A binder for this site has to cover exposed aromatic and aliphatic side chains while also accommodating the long, positively charged ones among them. The target is glutathione peroxidase from an unclassified Candidatus Cardinium, and the sequence used may be one domain of it.

Target sequence: MHTNTAKDFSFTLLDGTLFKFSNQDVLVVNTASQCGFARQFNALQELHDRYHAQGFTVLGVSSQSFRKQEFDQPCEIAAAIKNKCNRVTFPITQLAAVRGKSIHPFYAWAATQVSLLGRPKWNFHKYLIGKDGRCITWFSSVTDPLAPNVIDAVEAALANQ

The starting design is a 63-residue minibinder with two helices joined by a loop: MSYEEKLKQQIKDLLNEIRETERALERASEEGDEEYKEDLEFLLEEVKEELERKKEELEKAAQ

Every structure and outcome here is a computational prediction, and none comes from an assay. Each round applies a set of swaps to the parent, the best design so far, and is compared with it.

Q: What does Asp13Met/Leu43Tyr do to the starting design?

A: Predicted affinity rises. On the binder's first helix, Asp13 only grazes the target's Leu117, whereas Met13 rests against both Leu117 and Trp138. On the second helix, Tyr43 keeps the leucine's contacts with the target's Phe37 and Trp122 and also reaches Ser141. Binder Glu35 gains a salt bridge to target Lys84, while binder Glu17 loses one to Lys121. Better coverage of nonpolar surface probably explains the gain, though neither swap can be credited alone. Both are carried forward.

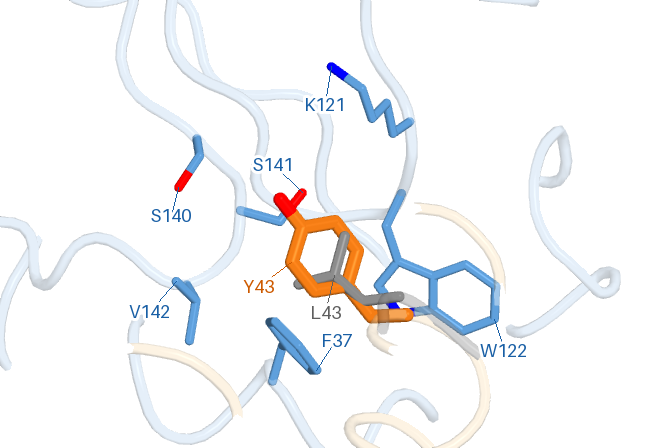
Leu43Tyr near the target's Phe37, Trp122 and Ser141, with the old side chain gray, the new one orange and target residues blue. In every panel, a dashed line is a polar contact in that particular model; the description keeps to bonds found in a majority of the models.

Q: How does Glu17Tyr/Asp33Tyr/Lys54Arg fare?

A: It ranks far worse, and the parent stays. Tyr17 lies against the target's Trp138 and Ser140 but gives up the hydrogen bond to Ser140. In the binder's loop, Tyr33 touches target Arg39 without the aspartate's salt bridge, and binder Glu31 loses its bridge to that arginine too, as does Glu35 to Lys84. Position 54 skims target Leu116 either way. The added rings seem a poor exchange for these polar partnerships.

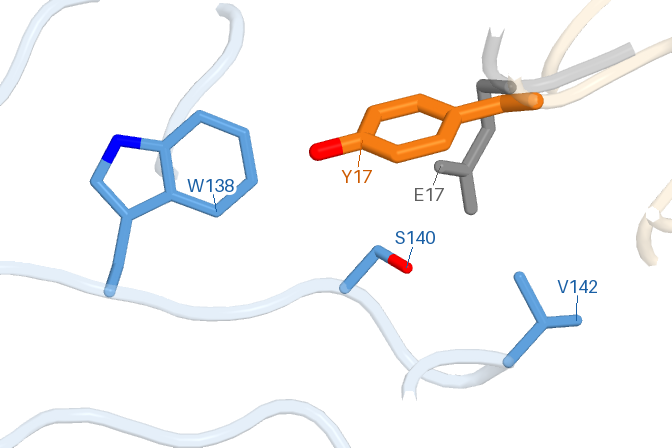
Glu17Tyr beside the target's Trp138, Ser140 and Val142.

Q: What happens with Gln10Tyr/Asp33Gln/Phe42Tyr?

A: Predicted affinity falls sharply, so the swaps are dropped. Tyr10 extends the first helix's reach from target Leu117 to Leu116 and Lys121, hydrogen-bonding to the lysine. However, binder Leu14 leaves Leu117 and Tyr43 leaves Ser141. Tyr42 meets the target's Arg67 and Trp122 as the phenylalanine does. Neutral Gln33 cannot keep the salt bridge to target Arg39, a plausible part of the cost.

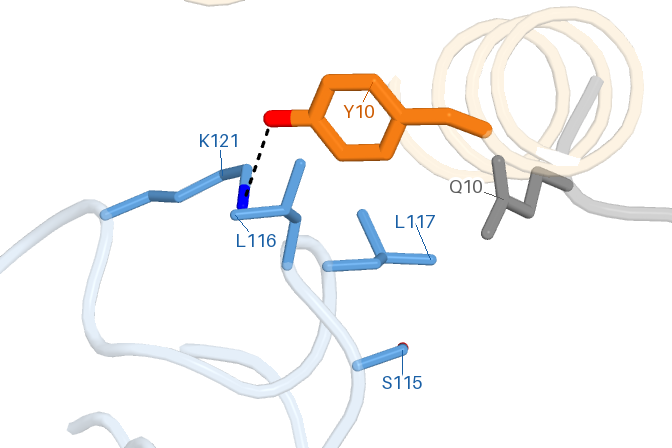
Gln10Tyr with the target's Leu116, Leu117 and Lys121.

Q: And Gln10Tyr paired with Phe42Ile?

A: This underperforms the parent in silico and is set aside. Tyr10 covers the target's Leu116 and Leu117, and Ile42 still meets Arg67 and Trp122. Once again binder Leu14 loses Leu117 and Tyr43 loses Ser141, suggesting that the bulky Tyr10 displaces existing contacts. The loss is smaller with Asp33 intact, but position 42 also differs between the two rounds.

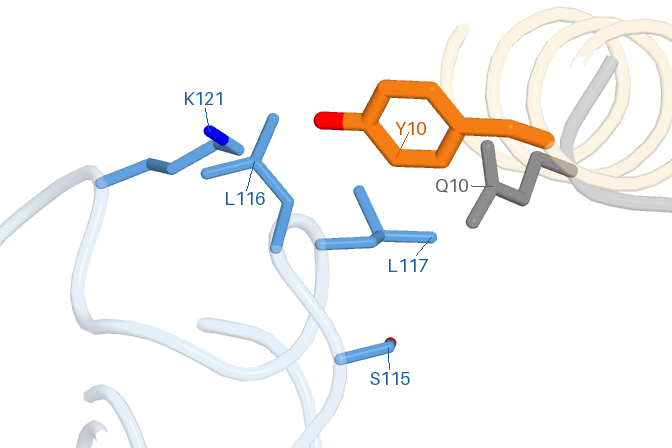
Gln10Tyr near the target's Ser115, Leu116, Leu117 and Lys121.

Q: What comes of Gln9Arg/Glu35Gln/Glu50Asp?

A: The set is predicted to improve binding and becomes the parent. On the second helix, Asp50 keeps the glutamate's salt bridge to target Lys121 and also nestles against that lysine and Leu117. Binder Tyr43 gains contact with Lys121, while Met13 slips off Leu117. Gln35 gives up the bridge to target Lys84 and only brushes the region around Gly36, and position 9 has no lasting target contact in either form. The shorter acid may fit more snugly, but its effect is not isolated.

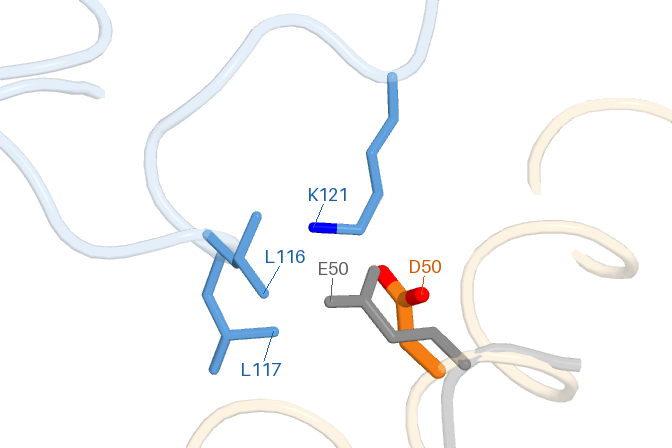
Glu50Asp beside the target's Leu116, Leu117 and Lys121.

Q: Where does Leu14Ala/Glu46Arg rank?

A: It ranks worse and is not kept. Trimming binder Leu14 to alanine removes its hydrophobic contact with target Leu117. Glu46 hardly meets the target, whereas Arg46 lies along Lys121 and Trp122 but brings its positive charge near Arg99. Lost packing and charge repulsion could both contribute.

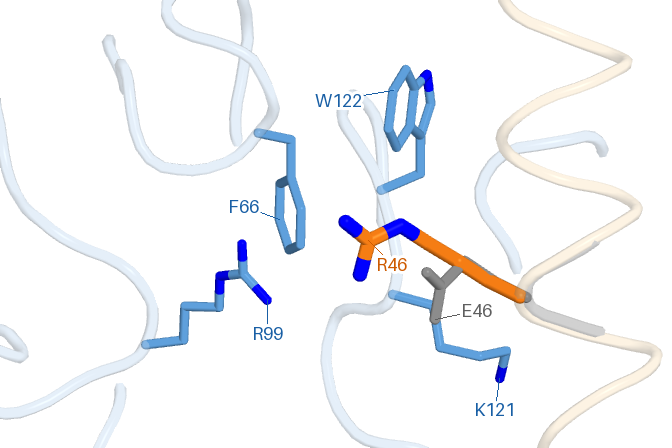
Glu46Arg among the target's Arg99, Lys121 and Trp122.

Q: What is the effect of Glu31Ala/Asp39Asn?

A: The pair is predicted to impair binding severely, leaving the parent in place. Ala31 loses the salt bridge to target Arg39. On the binder's second helix, Asn39 still hydrogen-bonds to target Gln69 and touches Phe37 and Trp122, but it lacks the aspartate's bond to the Gly36 backbone and its contact with Cys35. Binder Tyr43 also leaves Phe37. A backbone NH pairs well with a carboxylate, so even this similarly sized amide may be costly.

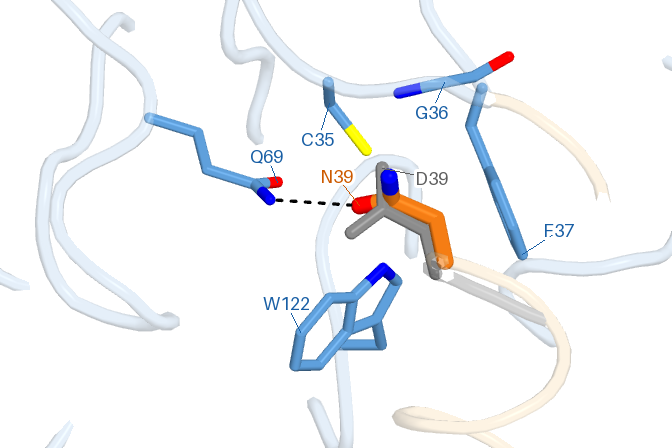
Asp39Asn with the target's Cys35, Gly36, Phe37, Gln69 and Trp122.

Q: How does Leu14Ala/Phe42Asp/Glu46Arg compare?

A: Predicted affinity falls, and the parent is retained. Asp42 turns the phenylalanine's packing against target Arg67 into a salt bridge and still touches Trp122. Yet Ala14 again loses target Leu117, and Arg46 now sits near both Arg67 and Arg99. Adding Phe42Asp does not rescue the other two swaps.

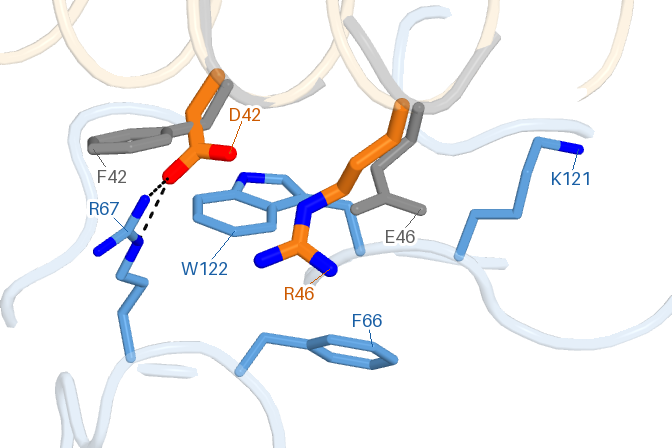
Glu46Arg and Phe42Asp near the target's Arg67, Lys121 and Trp122.

Q: What about Glu20Arg/Glu26Lys/Phe42Asp?

A: It ranks about level with the parent, which stays. On the first helix, Arg20 replaces a glancing contact with target Val142 by a hydrogen bond and packing with Thr143, while position 26 remains clear of the target. Asp42 pairs with target Arg67, but binder Asp39 loses contact with Trp122. Gains and losses may cancel.

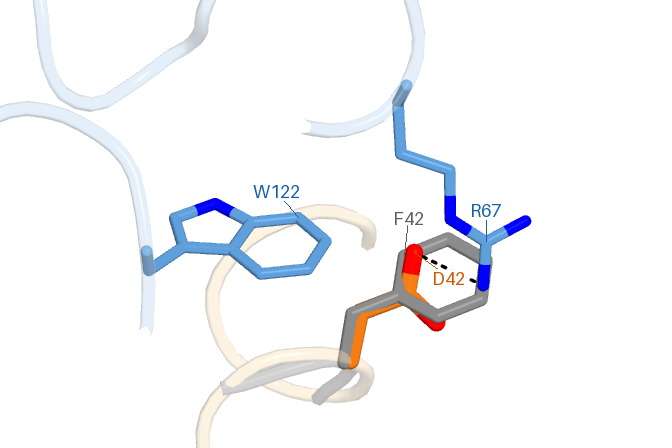
Phe42Asp beside the target's Arg67 and Trp122.

Q: What follows from Glu17Asp/Glu31Pro/Asp50Glu?

A: The design underperforms in silico and is discarded. Asp17 preserves the hydrogen bond to target Ser140, but Pro31 cannot bridge to Arg39. Glu50 loses the aspartate's salt bridge to target Lys121 and its contact with Leu117, and binder Tyr43 also leaves the lysine. The lost charge pairs are a likely cause.

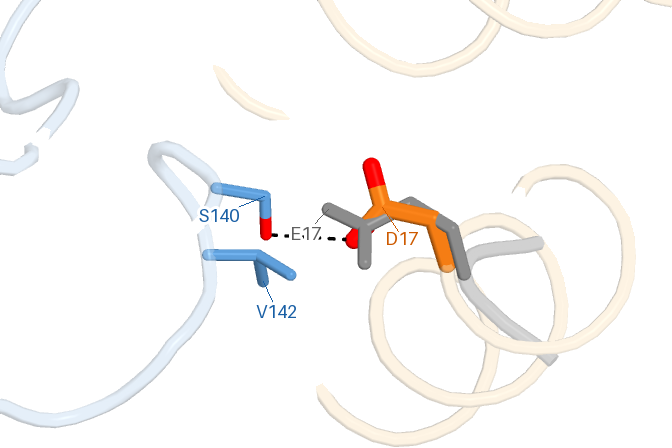
Glu17Asp with the target's Ser140 and Val142.

Q: How does Leu14Gln/Glu17Gln perform?

A: It is predicted to impair binding, so neither swap survives. Gln14 still touches target Leu117, though a polar amide is a poorer match for leucine. Gln17 loses the hydrogen bond to target Ser140 and makes only faint contacts nearby. Binder Met13 regains Leu117 and Tyr43 loses Lys121. Similar size apparently does not ensure suitable chemistry.

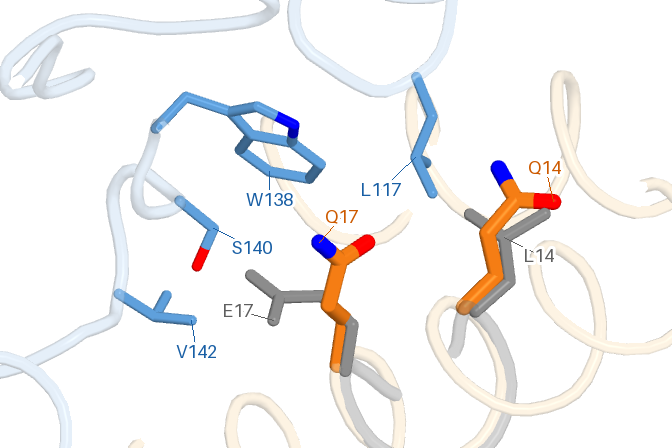
Glu17Gln and Leu14Gln near the target's Leu117, Trp138 and Ser140.

Q: What does Thr21Phe/Phe42Ile/Asp50Ser bring?

A: Predicted affinity falls steeply, and the parent holds. Phe21 settles on target Val142, which the threonine only grazes, but binder Tyr43 loses that valine. Ile42 keeps the target's Arg67 and Trp122 as neighbours. Small, neutral Ser50 lets go of both Leu117 and Lys121. Binder Glu17 takes up a salt bridge to that lysine while losing its bond to Ser140, which seems inadequate compensation.

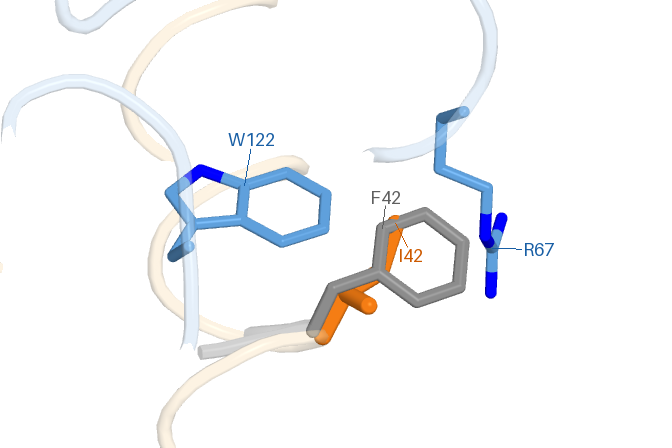
Phe42Ile against the target's Arg67 and Trp122.

Q: What is the result of Tyr43Asp/Glu46Pro/Asp50Asn?

A: It ranks far worse and is rejected. No reliable bound arrangement emerges, so the new contacts are unknown. In the parent, Tyr43 spans the target's Phe37, Lys121, Trp122, Ser141 and Val142, which a small acid could hardly do. Proline at 46 may also distort the second helix, and Asn50 lacks the charge to pair with Lys121.

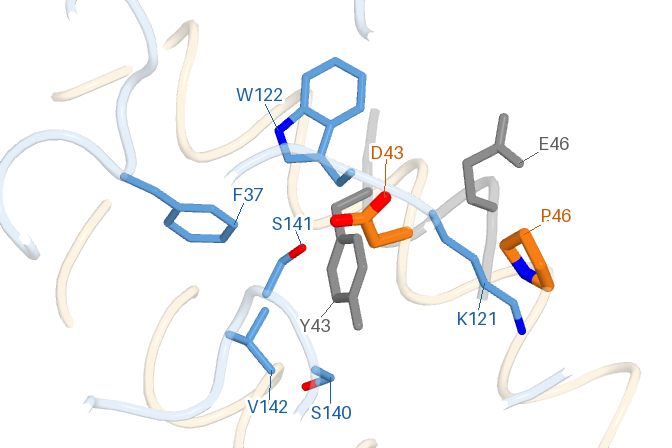
Tyr43Asp and Glu46Pro, drawn with target residues including Phe37, Lys121 and Trp122.

Q: How does Leu14Phe/Glu17Asp/Phe42Met turn out?

A: It underperforms badly in silico and is not adopted. Phe14 keeps target Leu117 and adds Lys121, Asp17 still bonds to Ser140, and Met42 still meets Arg67 and Trp122. The contacts do not explain so large a drop.

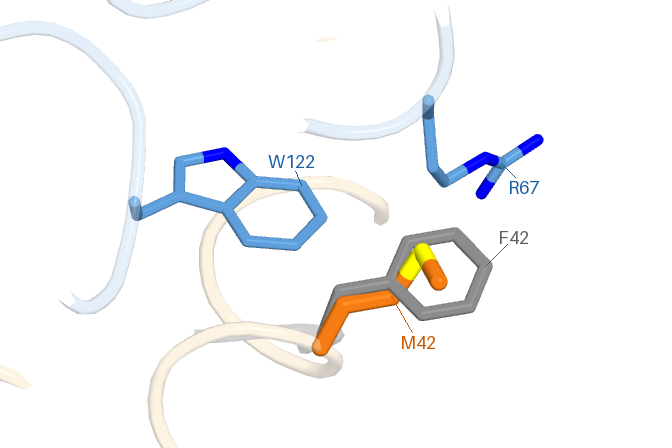
Phe42Met beside the target's Arg67 and Trp122.

Q: What does Leu14Arg/Tyr36Thr/Phe42Asp do?

A: Predicted affinity falls a long way, and the parent remains. The binder cannot be placed with confidence, so only the old contacts offer clues. Arg14 puts a charge where leucine meets target Leu117, and Thr36 removes a second-helix ring that covers the target's Gly36, Phe37 and Arg39. These are likelier culprits than Asp42, which appears in an earlier design that matches the parent.

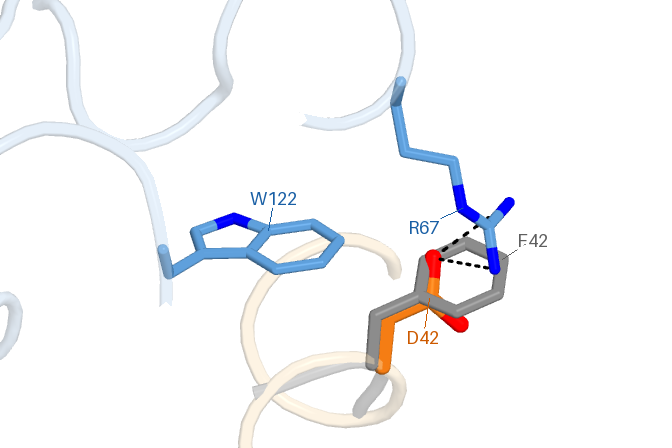
Phe42Asp, drawn with the target's Arg67 and Trp122.

Q: Where does Leu14Ala/Tyr36Leu/Lys60Glu land?

A: It ranks worse, and the swaps are dropped. Ala14 does touch target Leu117 here, though with less surface to offer, and position 60 stays off the interface. Leu36 keeps the target's Gly36 and Phe37 but misses Arg39, perhaps because a flat ring suits arginine better. Binder Asp39 also loses Trp122, and Tyr43 loses Phe37.

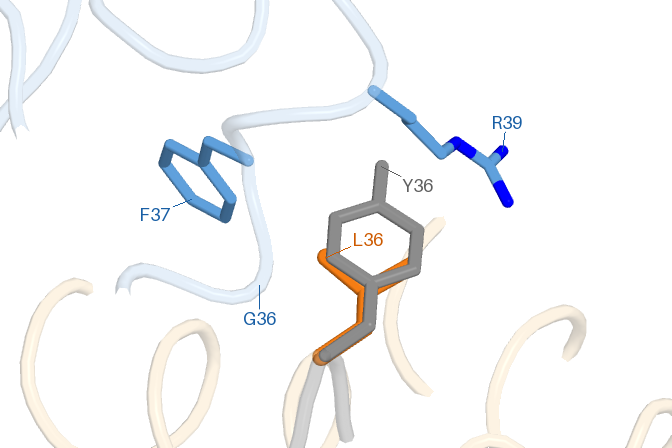
Tyr36Leu with the target's Gly36, Phe37 and Arg39.

Q: And Glu20Arg/Phe42Asp by themselves?

A: Predicted affinity is essentially unchanged, so the parent stays. Arg20 again hydrogen-bonds to target Thr143, Asp42 bridges to Arg67, and binder Asp39 loses Trp122. The outcome matches the version with Glu26Lys, suggesting that this swap matters little.

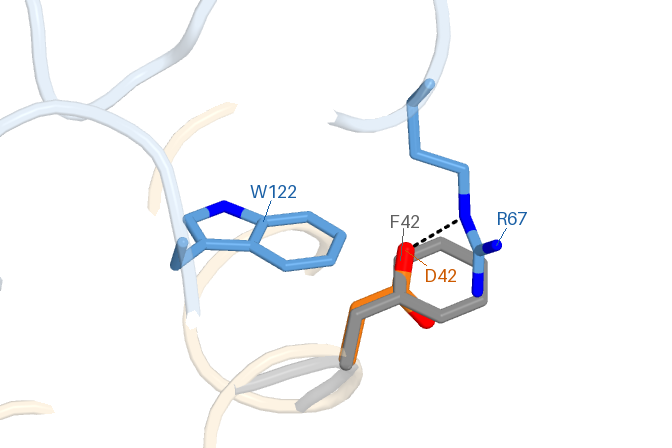
Phe42Asp near the target's Arg67 and Trp122.

The best design overall comes from the fifth round and carries Gln9Arg/Asp13Met/Glu35Gln/Leu43Tyr/Glu50Asp. It ranks better than the start, and its interface is predicted with confidence.

Final sequence: MSYEEKLKRQIKMLLNEIRETERALERASEEGDEQYKEDLEFYLEEVKEDLERKKEELEKAAQ

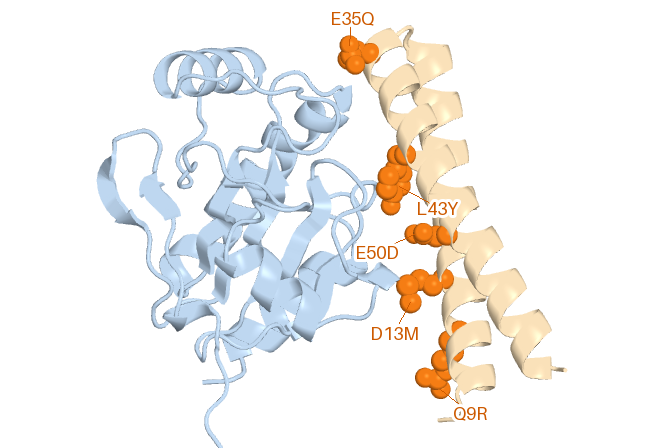
The final complex, with the target pale blue, the binder pale orange and side chains that differ from the start as orange spheres.

What does this target want from a binder? Because the swaps come in groups, each preference is an inference. The predictions favor a nonpolar core, with binder Tyr43 across the target's Phe37 and Trp122, Tyr36 and Leu40 on Phe37, Met13 on Trp138 and Leu14 on Leu117. Around it they favor acids: Glu31 and Asp33 for target Arg39, a short Asp50 for Lys121, Asp39 for the Gly36 backbone and Gln69, and Glu17 for Ser140. Binder position 42, facing Arg67 and Trp122, suits phenylalanine and tolerates aspartate when Arg20 is also present.

The predictions weigh against neutralizing those acids, shrinking Tyr36 or Tyr43, replacing Leu14, enlarging Gln10 to tyrosine, putting arginine at 46 near the target's own arginines, and placing proline within the second helix.